User: How does a nanobody grip a site that mixes nonpolar side chains, exposed loop backbone and acidic groups? The target is the ferredoxin-type protein NapF from Pseudovibrio.

Target: MQAQMERRRFLGISKYAEDKPCPPYSISIDKFSDACTGCGDCVSACPEKILLISERSRLAVVDFGMGSCTFCEECVDACKEGALVKTDEAPWAMKATIGSNCLSFQKIACRACADFCEMRAIRFHLGLGGQQIPDLDSEACTGCGACLVACPNGSIEMREIKLQEEVL

Starting nanobody: QLQLVESGGGLVQPGGSLRLSCEASGFISSTTSNGWYRQAPGKQRELVAFIYSDGSTDYADSVKGRFTISRDNAKNTVYLQMNSLRPEDTAIYYCAAIERRGRGVRKYWGKGTPVTVSS

Predicted complex (target, then binder):
């Protein structure tokens, strides 16, 4: 149980709610925060330049602002601390979400996200008004962020699926 | 590494015209998309015009009918023709490129060119 209240900060174990996700191939978040030293080796190794060290948490995080993940594993190979590990499972729980500002919802013929999705996770269906409605198959989505990068007006968000933290 | 350099900004009176250029220092391919964005003081950067890899275009509602985006692949240059300029068009204008590079998708920004519309 990670209560990030002032009590934990007072005890010298302060873990901010981090706005940005952990890198792909991260071990569980509890173990990642202990293992990651913020050394920056994964940042230097990432050819897509999507990794950085968070000023708030001092942990390695992902920012899709300029590029997408290719799952090349260079970050794993560079990590000497065991915070990133190769896995036969999904590299992370990251999924894309298409927001309401999408140009297609405004009857503009935009297909940028689908054009750049290698997994073909984004398909379009004809809506009642004749507009093309995007539909994202989250099972097919790898969370690479290519659709976010390609989106002309920033309508795509990247979100980790967190089963225990979805309880209201 | 693709680099983008904007030019053509300046001071213009309301109702005037400007043509912005964005020269790319690297290869522009048939899979590249380009956009013009602007940021007024104290505001978020916003999309102005976008040209997709297939040549189709989109515009912000505020500029439809006044602005035209175009691209000359032989010159590695993207243009924004701005007509009937208004004081609310005052901003720093940024060029962006989105390209497929190998398996990745990358976005590049220019440094910006200022446009001021005032009497």
């Amino acid at each position: 149980m990670q209560a990030q209240m002032e009590r934990r900060r007072f005890l010298g174990i302060s873990k901010y709610a981090e706005d940005k996700p952990c890198p792909p191939y991260s071990i569980s978040i509890d173990k990642f925060s202990d293992a990651c030293t913020g050394c920056g080796d994964c940042v230097s190794a990432c050819p897509e330049k999507i990794l950085l060290i968070s000023e708030r948490s001092r942990l390695a995080v992902v920012d899709f602002g300029m590029g997408s993940c290719t799952f090349c594993e260079e970050c794993v190979d560079a990590c000497k601390e065991g915070a990133l590990v190769k896995t036969d499972e999904a590299p992370w729980a990251m999924k894309a979400t298409i927001g309401s500002n999408c140009l297609s919802f405004q009857k503009i013929a935009c297909r940028a996200c689908a054009d750049f999705c290698e997994m073909r996770a984004i398909r379009f269906h004809l809506g009642l008004g004749g507009q093309q409605i995007p539909d994202l198959d989250s099972e097919a989505c790898t969370g690479c962020g290519a659709c976010l990068v390609a989106c002309p007006n920033g309508s795509i968000e990247m979100r980790e699926i967190k089963l225990q933290e979805e309880v209201l | 590494q693709l680099q983008l350099v904007e030019s053509g900004g300046g001071l213009v009176q309301p109702g005037g015209s400007l043509r912005l250029s964005c020269e790319a220092s690297g290869f522009i391919s048939s899979t590249t998309s380009n956009g013009w964005y602007r940021q007024a003081p104290g505001k978020q950067r916003e999309l102005v015009a976008f040209i997709y890899s297939d040549g189709s275009t989109d515009y912000a509602d505020s500029v439809k009918g006044r602005f035209t985006i175009s691209r000359d692949n032989a010159k590695n240059t993207v243009y924004l023709q701005m007509n009937s300029l208004r004081p609310e068009d005052t901003a720093i204008y940024y060029c962006a490129a989105i390209e497929r590079r190998g398996r990745g998708v990358r976005k590049y920004w220019g440094k910006g060119t200022p446009v001021t519309v005032s009497s």

Model: It has to cover the nonpolar surface while giving buried polar groups a partner. All structures and outcomes here are computed predictions, with no binding measurements behind them. Numbering is sequential along each chain, not by an antibody scheme.

Initially, the binder's Y37, L47, F50 and Y52 gather around target P152. In its CDR3 loop, V105 and K107 make backbone hydrogen bonds to target S68 and M66, respectively, and R106 forms a salt bridge with target E48.

User: What does S33→A do in the first round?

Model: Predicted affinity rises sharply. Serine at this CDR1 position has no steady contact, whereas alanine rests against target F116, plausibly because a methyl suits the ring better than a hydroxyl. Binder Y37 also gains packing against target P152, while Y52 loses it. This variant becomes the current lead.

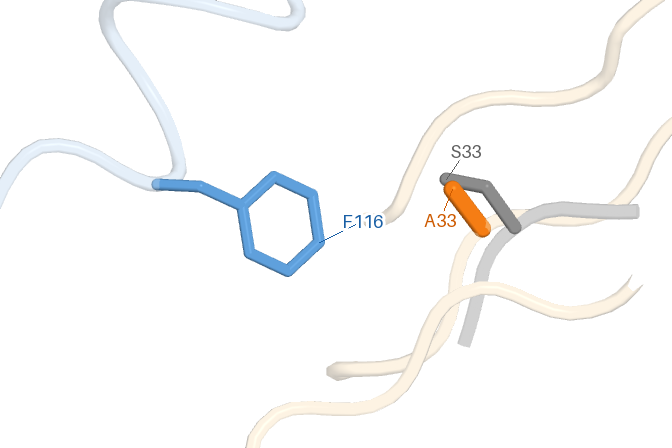
S33→A beside target F116, with the old side chain gray, the new one orange and the target blue. Here and below, any dashes link polar atoms that lie close in one sampled model; only those that persist from model to model count as bonds in the text.

User: And K107→W?

Model: Predicted affinity is much lower, so lysine stays. It lies against target M66 as well as pairing with its backbone. Tryptophan yields no reliable pose, so poorly fitting bulk is only a guess at the cause.

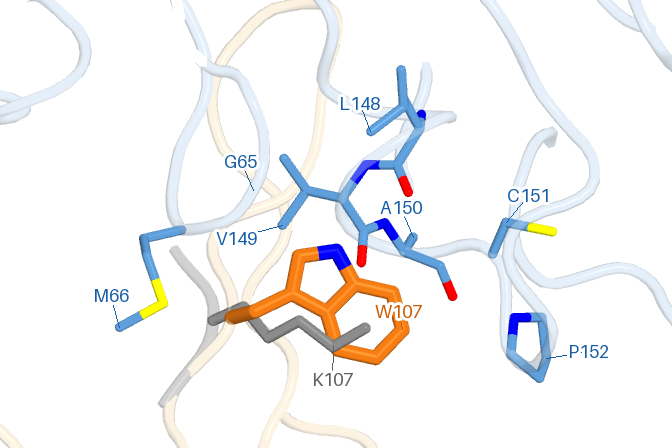
K107→W laid onto the earlier pose, near target M66 and V149.

User: What about T31→W, in CDR1?

Model: Predicted affinity is about the same. Threonine only grazes target F116, and tryptophan merely brushes D115 and F116, so the larger ring adds little contact. The current lead keeps threonine.

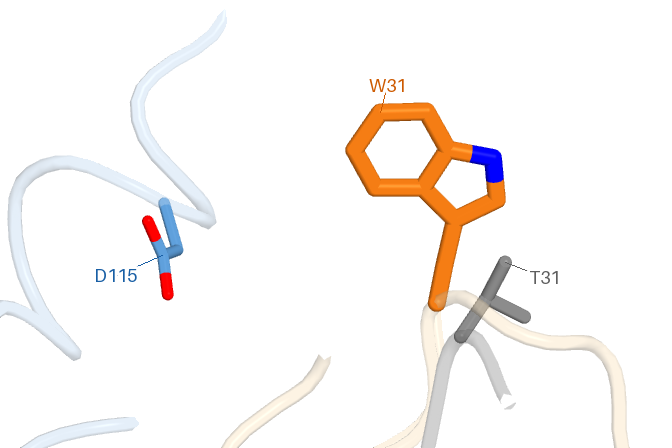
T31→W beside target D115.

User: How does F50→V fare?

Model: Predicted affinity falls steeply. The current lead keeps this CDR2 phenylalanine, which sits against target P152, a common pairing of aromatic ring and proline. Valine may be too short to replace it, though the variant cannot be placed with confidence.

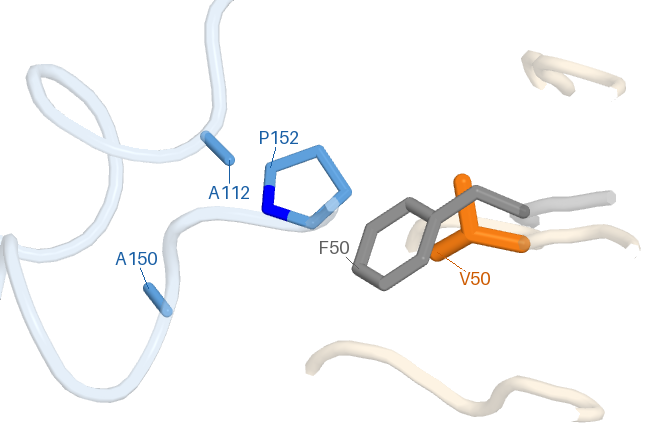
F50→V near target A112, A150 and P152.

User: What happens with A33→S + K107→G?

Model: Predicted affinity is far lower, and neither is kept. Serine still meets target F116 here, as alanine does. Glycine loses lysine's packing and backbone bond with target M66, only skimming M66 and V149. This round alone cannot divide the loss between them.

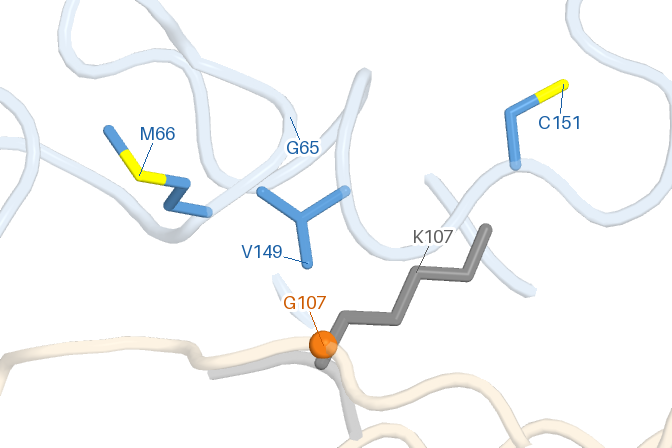
K107→G near target G65, M66 and V149.

User: And V105→L, in CDR3?

Model: Predicted affinity falls a long way, so valine stays. It nestles among target F116, A146 and V149 while its backbone bonds to S68. Leucine is also nonpolar but gives no dependable pose, suggesting that size and branching matter here.

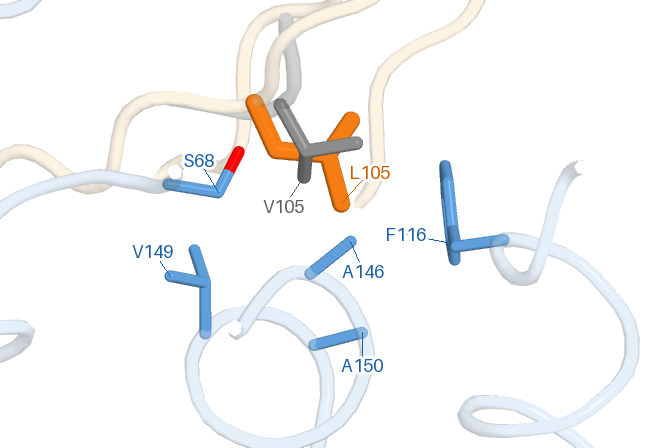
V105→L among target S68, F116, A146 and V149.

User: What does K107→G do alone?

Model: Predicted affinity is lower, and the current lead stands. The backbone bond to target M66 survives but the packing goes, which suggests that lysine's long side chain contributes. The larger fall alongside A33→S fits a separate benefit from alanine.

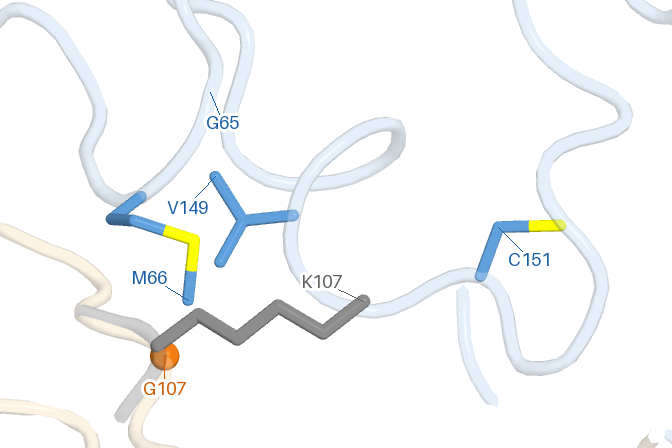
K107→G beside target M66, V149 and C151.

User: What about F50→L?

Model: Predicted affinity is much lower, so F50 remains. No trustworthy pose emerges, but hydrophobicity alone apparently cannot replace the flat ring against target P152.

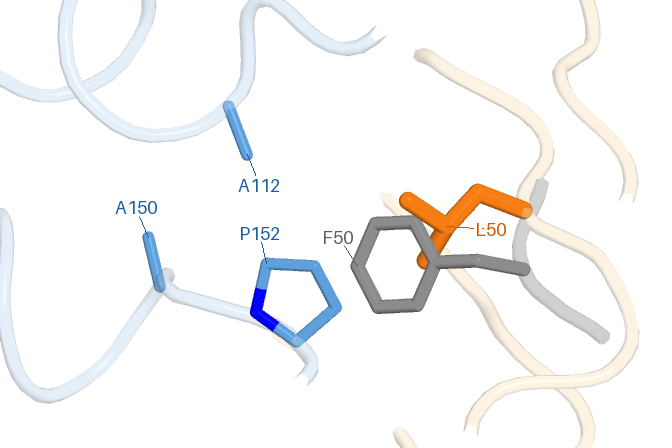
F50→L near target A112, A150 and P152.

User: And Y52→M, also in CDR2?

Model: Predicted affinity rises. Tyrosine lies against target C110 and A112, while methionine keeps only A112. A flexible side chain may fit more comfortably, but the contacts do not explain the gain. M52 joins A33 in the current lead.

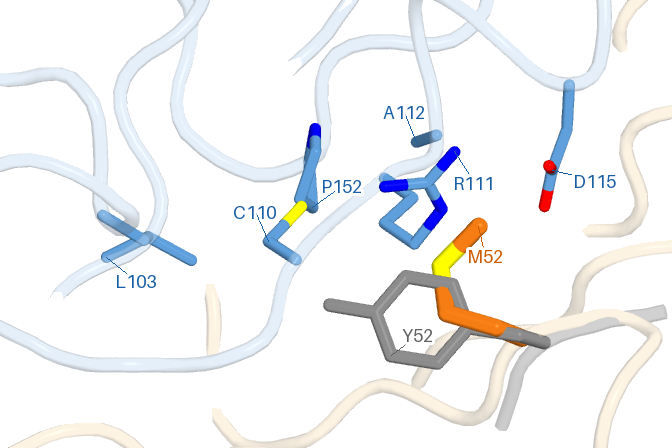
Y52→M near target C110, R111 and A112.

User: How does T31→V + F50→M compare?

Model: Predicted affinity falls heavily, and both are dropped. In the current lead, T31 grazes target F116, and F50 spans target L103, C110 and P152. The variant's placement is uncertain. Losing the ring is a plausible cause given earlier rounds, but neither substitution is isolated.

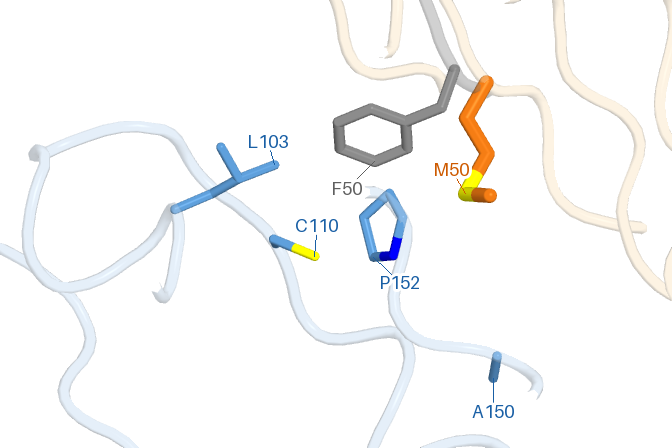
F50→M near target L103, C110 and P152.

User: What does F50→W give?

Model: Predicted affinity is lower. Tryptophan holds on to target P152 but loses L103 and C110. An aromatic ring seems to preserve the pose, with the smaller phenylalanine fitting better, and F50 stays.

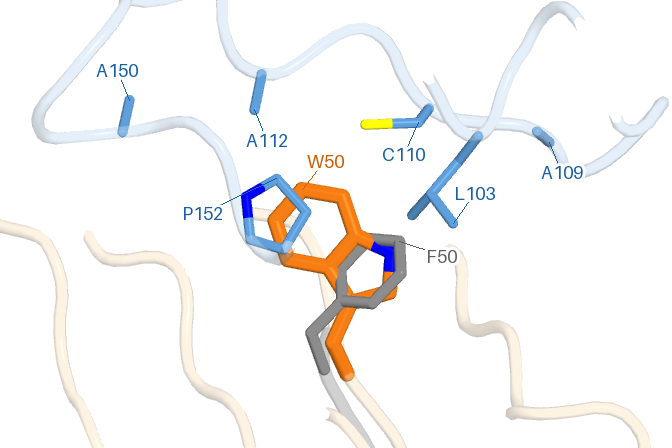
F50→W beside target L103, C110 and P152.

User: And R103→E + V105→K, both in CDR3?

Model: Predicted affinity is far lower, so neither carries forward. Binder R103 lies against target T70, bonds to its backbone and forms a salt bridge with E118. Glutamate could repel E118, while lysine would bring charge into valine's nonpolar niche. Without a credible pose or separate variants, both explanations are tentative.

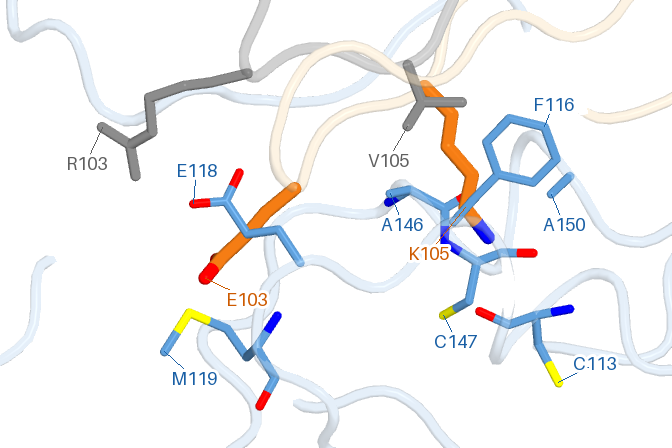
R103→E + V105→K laid onto the earlier pose, near target F116, E118 and A146.

User: What about D58→A + G104→A?

Model: Predicted affinity is higher, and both enter the current lead. In CDR2, aspartate's packing against target I108 gives way to light contact with I108 and A109. In CDR3, position 104 skims target E48, S68 and T70 either way. Elsewhere, binder F50 gains target A112, and M52 gains target C110. Removing charge beside isoleucine or stiffening the loop could help, but neither substitution can be credited alone.

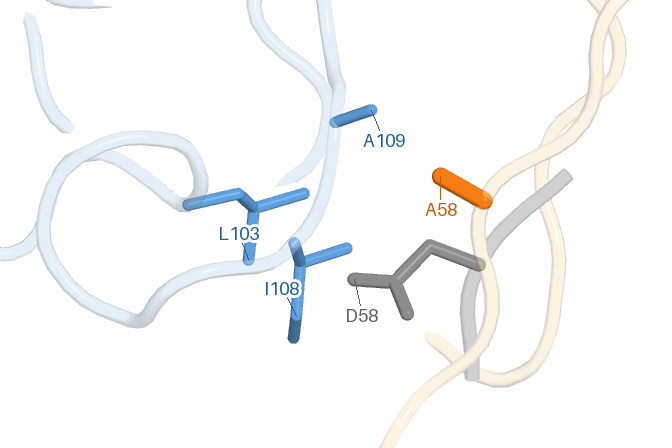
D58→A near target L103, I108 and A109.

User: And T31→S?

Model: Predicted affinity is essentially unchanged. Threonine now rests against target F116, and serine barely reaches it, so this contact seems to matter little. T31 stays.

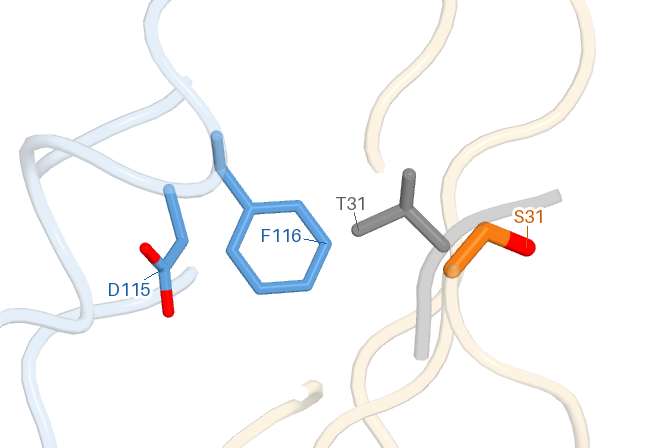
T31→S beside target D115 and F116.

User: What does R106→P do in CDR3?

Model: Predicted affinity falls sharply, so arginine is retained. Its salt bridge to target E48 disappears, and proline only brushes V149. Binder T31 loses its packing on target F116, and F50 and M52 lose target A112, although L47 gains target L103. Beyond removing charge, proline may distort the loop and shift the whole binder.

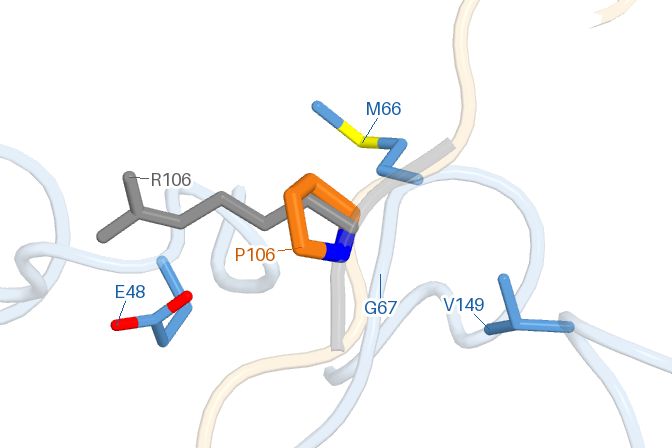
R106→P near target E48, M66 and V149.

User: How does K107→W fare on the current lead?

Model: Predicted affinity is lower. Tryptophan has a defined pose this time, preserving the backbone bond to target M66 and the packing on M66 and V149. It lacks the hydrogen bond that lysine now makes to the V149 backbone, which may explain the loss. Lysine stays.

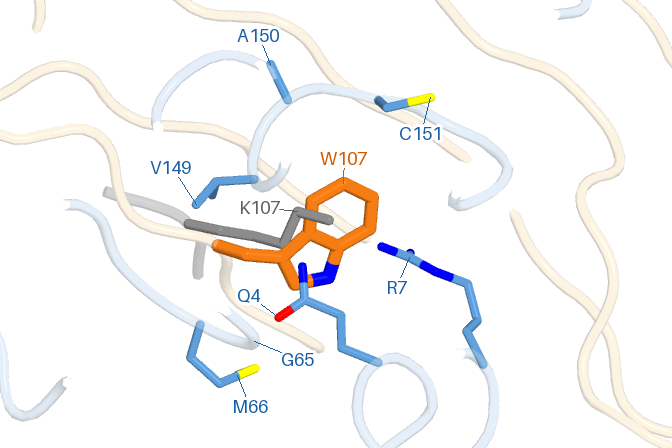
K107→W beside target M66, V149 and A150.

User: And R100→K + V105→Y, in CDR3?

Model: Predicted affinity is much lower, and neither is kept. Lysine trades arginine's packing and hydrogen bond with target F116 for a salt bridge to E118. Tyrosine keeps valine's links to target S68, F116 and A146 but loses V149.

Binder T31 and A33 also lose their packing on target F116, and F50 loses target A112. New contacts, from binder T32 to target F116 and from A104 and R106 to target E48, apparently do not compensate. Either substitution could be responsible.

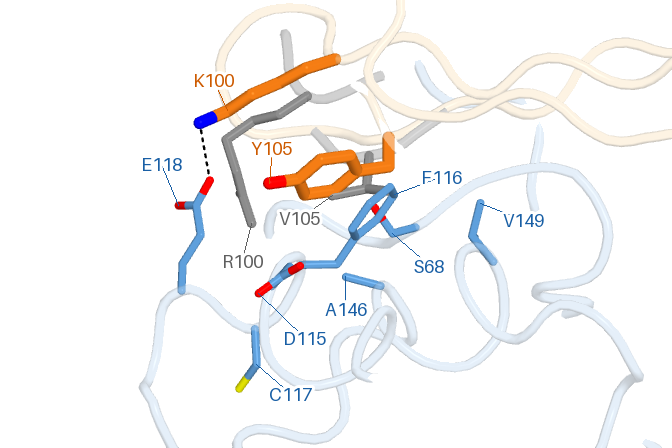
R100→K + V105→Y near target S68, F116, E118 and V149.

User: Which design ranks highest overall?

Model: The one carrying S33→A + Y52→M + D58→A + G104→A. Its predicted affinity is far higher than the starting design's, and its interface is modelled with confidence.

Final nanobody: QLQLVESGGGLVQPGGSLRLSCEASGFISSTTANGWYRQAPGKQRELVAFIMSDGSTAYADSVKGRFTISRDNAKNTVYLQMNSLRPEDTAIYYCAAIERRGRAVRKYWGKGTPVTVSS

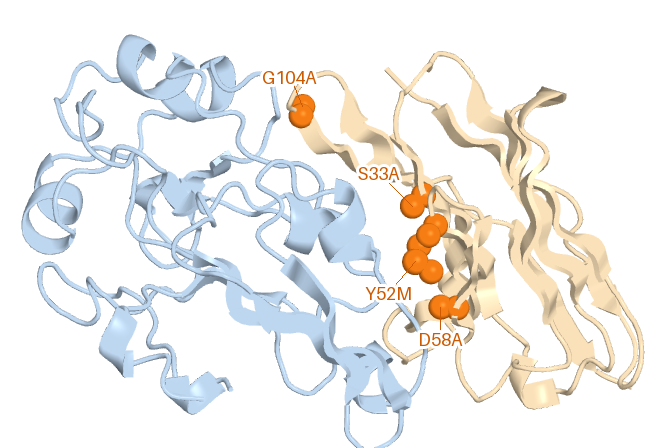
The final complex, with the target pale blue, the binder pale orange and the substituted side chains as orange spheres.

User: What does this target want from a binder?

Model: The predictions favor closely fitted nonpolar side chains. Target P152 is best served by phenylalanine at binder position 50, supported by framework Y37 and L47, with methionine at 52 covering target C110 to A112. Around target F116, they favor a small alanine at 33 and a compact valine at 105, alongside I98 and R100. Alanines at 58 and 104 are favored as a pair, while position 31 tolerates both small and large residues.

CDR3 supplies most of the polar anchors: backbone bonds to target S68 and M66, arginines at 103 and 106 facing target E118 and E48, and a lysine at 107 that both packs and donates a hydrogen bond.

The predictions argue against aliphatic residues or a larger ring at 50, proline at 106, and glycine or tryptophan at 107. Larger residues at 105 also look unfavorable, though only leucine is tested alone. Charge reversal at 103 and lysine at 100 remain suspect, each appearing only in a pair.